User: Which surface does this nanobody cover on its target, a head-tail connector protein from Hymenobacter?
Target: MPLPITLADAKAQCRIPDRDTAEDALLQSYLVVAGAVFEKLSKRSFDATGDEALTAGELAIAGQWLLLMVAHLYDTRQPVITDVRAVSVEVPKTLDFLMDLIRVPSL
Starting nanobody: QVQLVESGGGLVRTGGSLRLSCAASGSSLIIYYMKWYRQAPGLQREWIATIRFDGKIKYASSVEGRFTGSRENEETVYLYLNNLEPEDTAVYYCEVGYYGSPESYWGQGTQVTVSS

Computed backbone of the complex, before any changes:
Amino acid sequence: MPLPITLADAKAQCRIPDRDTAEDALLQSYLVVAGAVFEKLSKRSFDATGDEALTAGELAIAGQWLLLMVAHLYDTRQPVITDVRAVSVEVPKTLDFLMDLIRVPSL
Amino acid sequence: QVQLVESGGGLVRTGGSLRLSCAASGSSLIIYYMKWYRQAPGLQREWIATIRFDGKIKYASSVEGRFTGSRENEETVYLYLNNLEPEDTAVYYCEVGYYGSPESYWGQGTQVTVSS
């Protein structure tokens, strides 16, 4: 499964009108960064298959996490960094509760 | 409109090799993954390989060591099929997934036939 949000969803979260495409490339870069940070923190990936795939419920939570993370990057005008080894982006602690729902379940 | 075209299939003898290619076009979105699958007649579609945006490649255990994926550029990937056996006869499909879209897209497939 690709990422569970659209570029249009990300624009809506950032209060950018659909017709305004001036920052589409920037937002797409923030989606890449947000996706990379999600995978690092959760130890999960959206491209996983079989038993390792995120469930529909987990995808909904991950989608919300991604939207909030993209909005954070947009609000702080973070530099675009595409090297996955060099991704060092401050994650707001208010997102921890969503991440905790997706990370390895506690039994 | 996203278009995904597989090519490079054909008829080869047992022990032969082929290079399949998959080319995506028609989107301004960044590719998250391109995946290879195959489907033999009467069987379920089988995942073979995933080529990720970061260049990492994952393989199904059934083909690891014989098949090699690679990324030519942002929109084109290859699958090198080596030491082919009759059991590898199938239609080979490519799937592309994008950042900023929950939908994935499929090609029409390319036939690989391995004769004894």

Model: It covers the target's N-terminal stretch from Met1 to Leu7, a helical face bearing Gln28, Val32 and Glu39, and a loop carrying Phe46 and Asp47. Numbering is sequential along each chain, rather than by an antibody scheme. All structures and binding effects here are predictions, not measurements. Each candidate is a mutant of the incumbent, the best nanobody so far.

User: Binder Ile30 touches target Gln28 and Val32, Arg52 forms salt bridges with target Glu39 and Asp47, and Pro102 rests on target Thr6. After Ile30Glu, Arg52Lys and Pro102Asn, does binding go down?

Model: Yes, predicted binding falls sharply, and no reliable pose emerges. A charge beside valine or the shorter reach of lysine could be responsible.

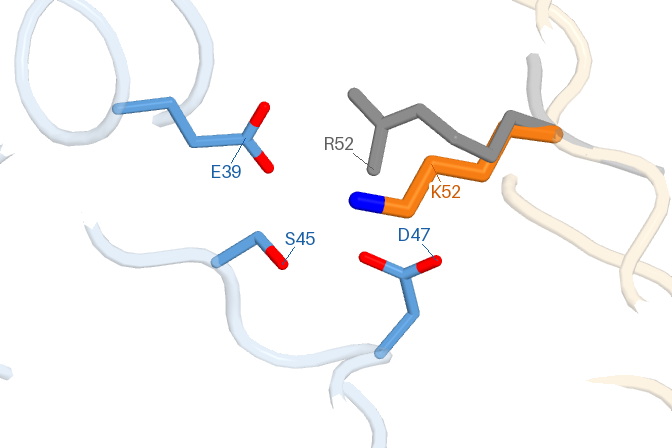
Arg52Lys on the earlier pose near target Glu39 and Asp47, with the old side chain gray, the new orange and target residues blue. Dashes in these pictures mark polar contacts in a single prediction; the text goes by what most predictions agree on, which may be fewer bonds.

User: Binder Tyr33 lies against target Met1, Pro2 and Asp47. With Tyr33Trp, plus Ile30Asp beside target Gln28 and Val32, is the binder less sticky?

Model: Yes, far less in the prediction. Trp33 keeps the same partners, but Asp30 retains only Val32, and binder Tyr32 and Ser104 lose some packing. Carboxylate probably suits that greasy spot poorly, though tryptophan's bulk may contribute.

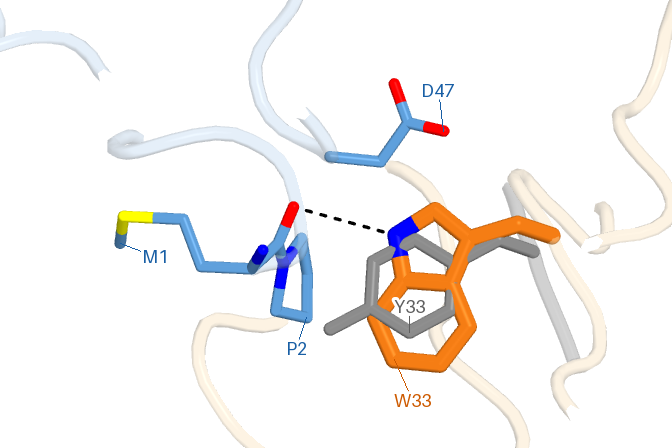
Tyr33Trp beside target Met1, Pro2 and Asp47.

User: Binder Lys58 pairs with target Asp47, while Tyr99 covers target Leu3 and Val32 and bonds through its backbone to Gln28. How do Lys58Leu and Tyr99Met alter the interaction?

Model: The modelled interaction is diminished. Met99 keeps the packing without the hydrogen bond, and Leu58 makes no lasting contact. Those losses apparently outweigh new packing by binder Phe53 on the helix.

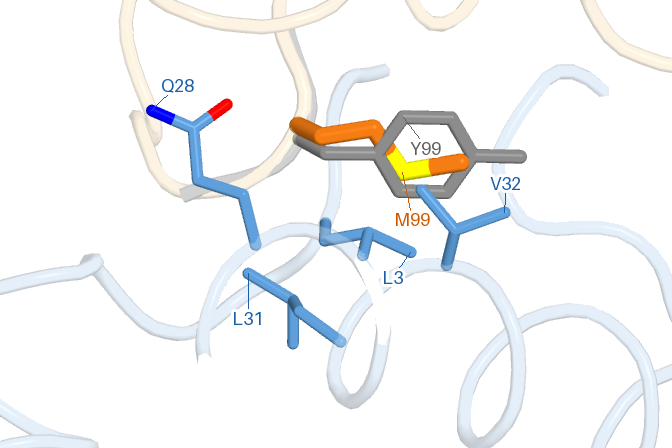
Tyr99Met among target Leu3, Gln28, Leu31 and Val32.

User: Binder Tyr32 packs against target Leu3, Phe46 and Asp47, hydrogen-bonding to Glu39 and the Phe46 backbone. Gly100 bonds backbone to backbone with target Leu7, and Ser101 grazes the nearby stretch. Should I expect Tyr32Asp, Gly100Ser and Ser101Arg to change binding?

Model: Expect a large change for the worse, with no dependable pose. Replacing a ring with an acid near target Glu39 is one plausible cause among several.

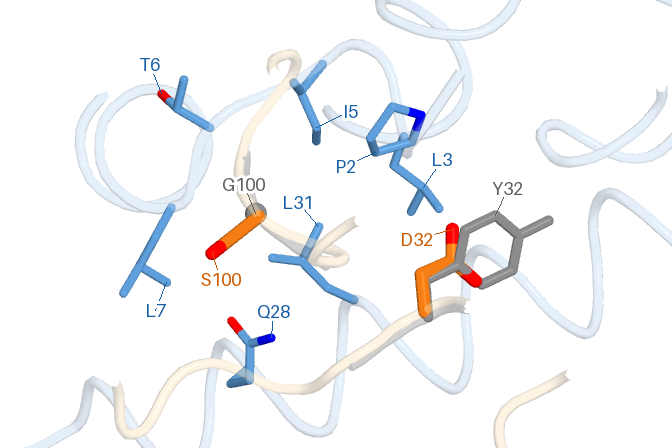
Tyr32Asp and Gly100Ser on the earlier pose, near target Leu3, Leu7 and Gln28.

User: After Tyr32Phe alone, which removes the hydroxyl from that same ring, does binding go down?

Model: No, predicted binding goes up, and this becomes the incumbent. Phe32 packs on target Pro2, Leu3 and Phe46 without the hydrogen bonds. Binder Ser28 gains a backbone bond to target Gln28, while binder Asp54 nears the like-charged target Glu39. The ring seems to matter more than its hydroxyl.

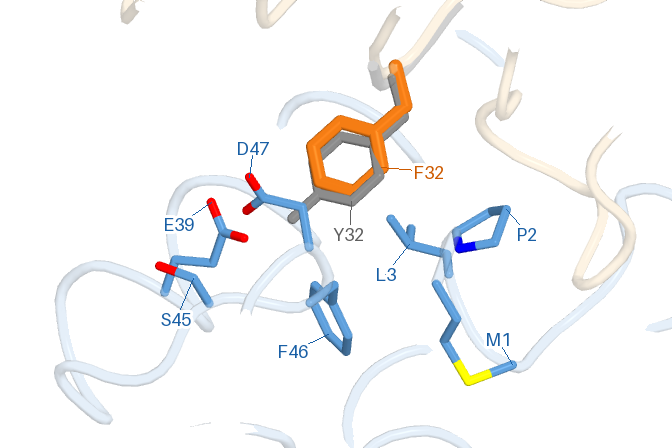
Tyr32Phe near target Leu3, Glu39 and Phe46.

User: Binder Leu29 now touches target Leu7 and Gln28, Tyr99 target Leu3 and Val32, and Pro102 target Pro4 and Thr6. With Leu29Asn, Tyr99Phe and Pro102Leu, is the binder less sticky?

Model: No, it is predicted to be stickier, and all three carry forward. Asn29 hydrogen-bonds to target Gln28, as does the Phe99 backbone, while binder Ser28 lets go. Phe99 also reaches target Leu31, and Leu102 adds target Ile5. Fuller hydrophobic coverage and amide pairing may both help.

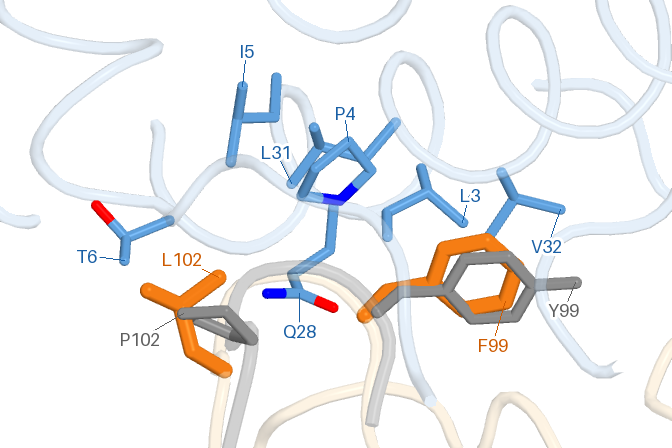
Pro102Leu and Tyr99Phe near target Ile5, Thr6, Leu31 and Val32.

User: How does Phe99Asp, at the ring covering target Leu3, Leu31 and Val32, alter the interaction?

Model: The computed interaction is greatly diminished, leaving no credible pose. Burying a charge among those hydrocarbon side chains would likely be costly.

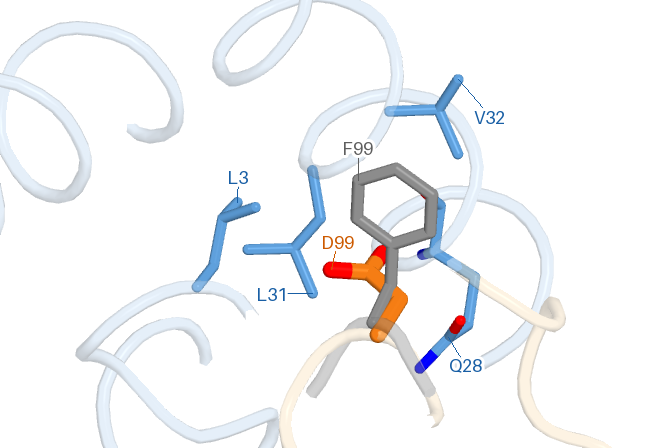
Phe99Asp on the earlier pose, beside target Leu3, Leu31 and Val32.

User: Binder Gly97 just brushes target Pro2. Should I expect Gly97Asn, with Phe99Tyr on that hydrophobic patch, to leave binding intact?

Model: No, expect it to worsen greatly. Tyr99 preserves the ring's contacts, while Asn97 settles against target Pro2 and binder Tyr33 loses it. Tyrosine served at 99 earlier, so crowding by Asn97 is the likelier, though unproven, cause.

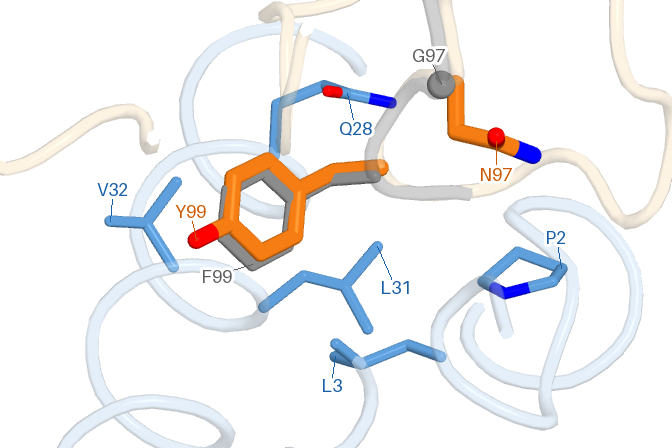
Phe99Tyr and Gly97Asn near target Pro2, Leu3 and Leu31.

User: Binder Phe32 sits against target Pro2, Leu3 and Phe46. After Phe32Trp, does binding go down?

Model: Yes, steeply in the prediction. Trp32 keeps those partners, but binder Tyr33 loses target Asp47. The larger ring may disturb its neighbor, although the contacts hardly explain so large a drop.

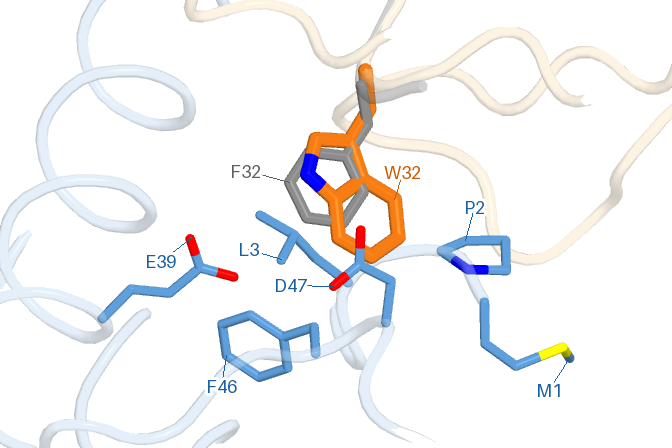
Phe32Trp near target Pro2, Leu3 and Phe46.

User: With Phe32Tyr at that site, and Leu102Ile against target Pro4, Ile5 and Thr6, is the binder less sticky?

Model: No, it is modelled as stickier and becomes the incumbent. Tyr32 restores the hydrogen bonds to target Glu39 and Phe46, and Ile102 keeps leucine's partners. Binder Lys35 gains target Asp47 and Ser104 gains target Pro2, though Arg52 loses a bond to target Ser45. Since phenylalanine won earlier, either the hydroxyl's value depends on context or isoleucine supplies the gain.

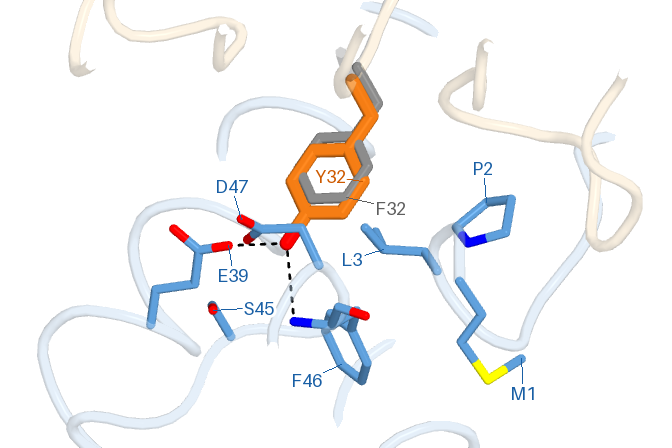
Phe32Tyr near target Leu3, Glu39 and Phe46.

User: Binder Asn29 bonds to target Gln28, Ile102 lies along target Pro4 to Thr6, and Glu103 skims target Pro2. How do Asn29Phe, Ile102Pro and Glu103Pro alter the interaction?

Model: The predicted interaction is much diminished. Phe29 packs on target Leu7 and Gln28 without the hydrogen bond, and neither proline holds the target. Proline at 102 made contact earlier, so perhaps consecutive prolines distort CDR3.

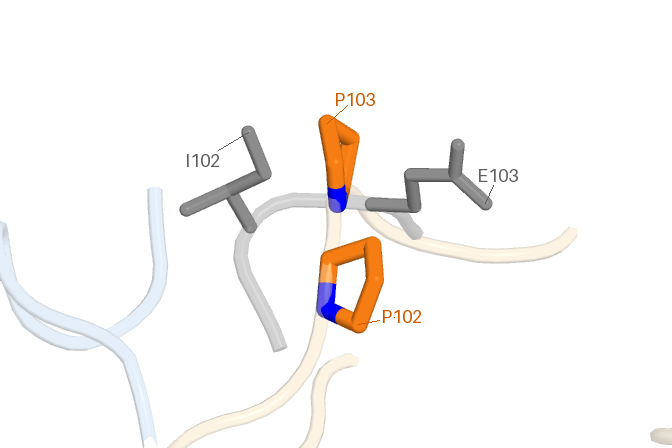
Ile102Pro and Glu103Pro with the old binder laid onto the new pose, and no target residue near enough to draw.

User: Should I expect Tyr32Ser, at the ring spanning target Pro2, Leu3, Glu39 and Phe46, to change binding?

Model: Yes, the prediction is far worse, without a convincing pose. Serine offers a hydroxyl but presumably cannot fill the ring's space or match its reach.

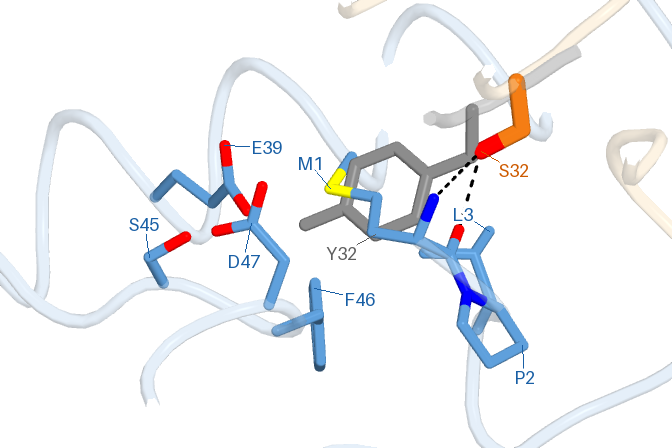
Tyr32Ser near target Leu3, Glu39 and Phe46.

User: Binder Gly100 pairs with the backbone of target Leu7. After Gly100Thr, does binding go down?

Model: Yes, predicted binding drops heavily. Thr100 hydrogen-bonds to target Gln28 and touches Leu31, but the Leu7 bond disappears and the pose shifts. A side chain probably blocks the close backbone approach.

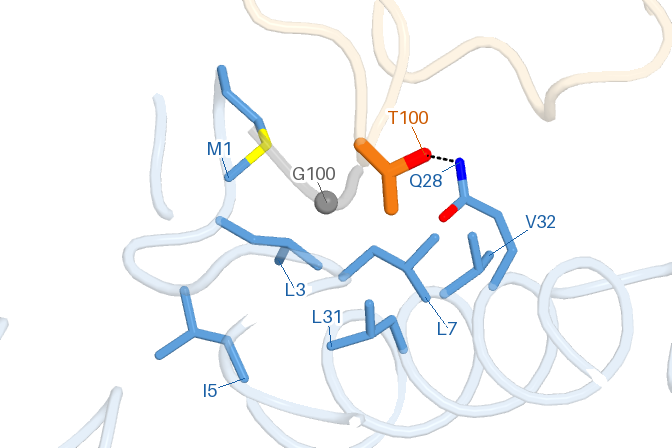
Gly100Thr near target Leu7, Gln28 and Leu31.

User: Binder Thr50 touches target Asp47, and Tyr98 grazes target Pro2. With Thr50Ser and Tyr98Ser, plus Tyr32Phe beside target Glu39 and Phe46, is the binder less sticky?

Model: Yes, far less as modelled, with no trustworthy pose. Phe32 was favorable earlier, so suspicion falls on the serines, which may remove support for the binding loops.

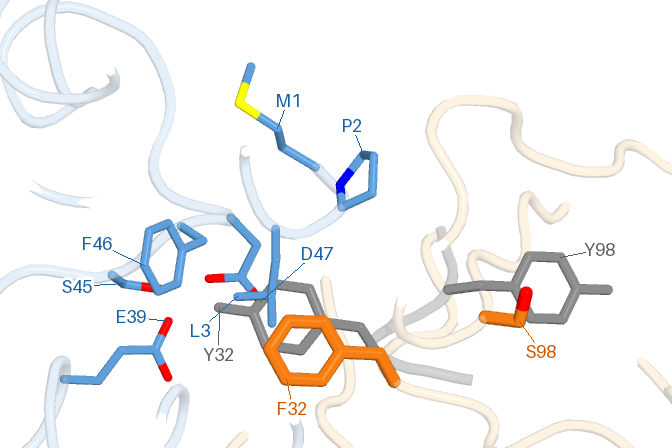
Tyr32Phe and Tyr98Ser near target Pro2, Leu3 and Phe46.

User: How does Gly100Leu, at the backbone contact with target Leu7, alter the interaction?

Model: The computed interaction is strongly diminished. Leu100 packs on target Gln28 and Leu31, but the pose moves, the Leu7 bond breaks, and binder Asn29 releases target Gln28. As with threonine, lack of room seems the problem.

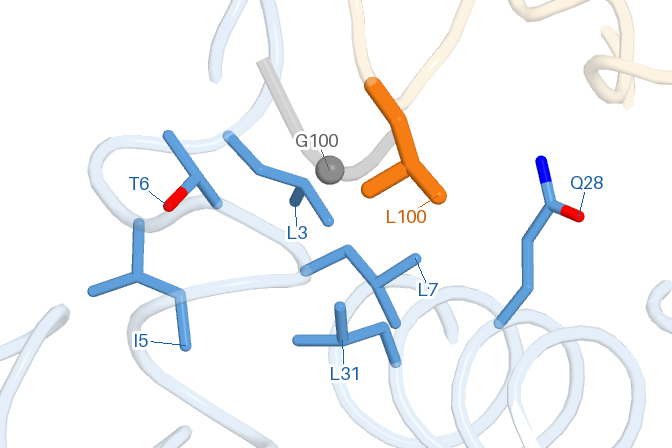
Gly100Leu near target Leu7, Gln28 and Leu31.

User: Binder Lys35 touches target Asp47 and bonds to its backbone. Should I expect Lys35Arg, with Tyr32Trp beside target Leu3 and Phe46, to leave binding intact?

Model: No, expect much weaker binding, with no clear pose. Tryptophan alone already fared badly here, so arginine's effect is unknown.

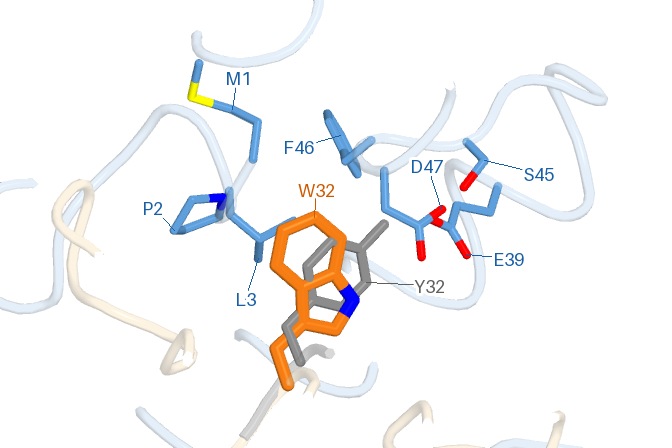
Tyr32Trp near target Leu3, Glu39 and Phe46.

User: After Lys35Ser at that Asp47 contact, and Ile102Gln along target Pro4 to Thr6, does binding go down?

Model: Yes, predicted binding declines. Ser35 makes no steady contact, and Gln102 bonds to the target Pro4 backbone but gives up Ile5. Binder Phe99 also loses its bond to target Gln28. The new hydrogen bond apparently cannot repay these losses.

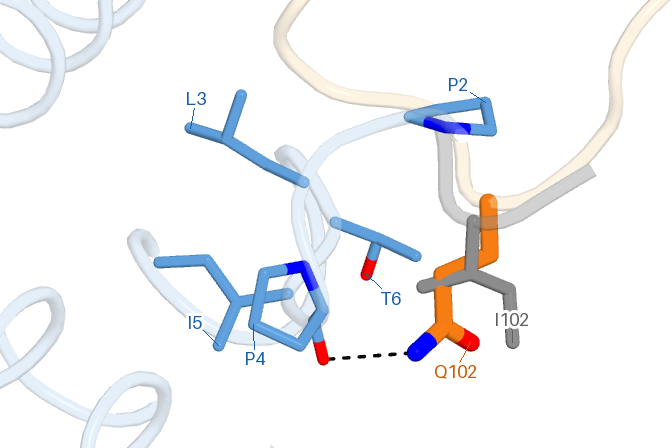
Ile102Gln beside target Pro4, Ile5 and Thr6.

User: Which design is best overall, and what does this target want?

Model: The incumbent carries Leu29Asn, Tyr99Phe and Pro102Ile, with tyrosine back at 32. Its modelled interface is confident, and it is predicted to bind far better than the start.
Final nanobody: QVQLVESGGGLVRTGGSLRLSCAASGSSNIIYYMKWYRQAPGLQREWIATIRFDGKIKYASSVEGRFTGSRENEETVYLYLNNLEPEDTAVYYCEVGYFGSIESYWGQGTQVTVSS

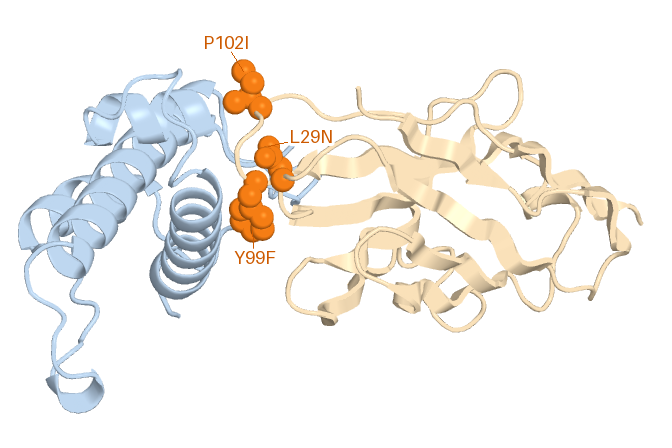
The final complex, with the target pale blue, the binder pale orange and side chains differing from the start as orange spheres.

The predictions favor tyrosine or phenylalanine at binder position 32 against target Leu3 and Phe46, an aromatic ring at 99 over target Leu3, Leu31 and Val32, and glycine at 100 for backbone pairing with target Leu7. Single mutations argue against serine or tryptophan at 32, aspartate at 99, and threonine or leucine at 100.

More tentatively, since these changed only in combinations, the predictions favor Asn29 facing target Gln28, hydrophobic Ile30 by target Val32, and isoleucine or leucine at 102 along target Pro4 to Thr6. They also favor keeping binder Lys35, Arg52 and Lys58 around target Asp47, and avoiding acids at 30, added bulk at 97 and consecutive prolines in CDR3.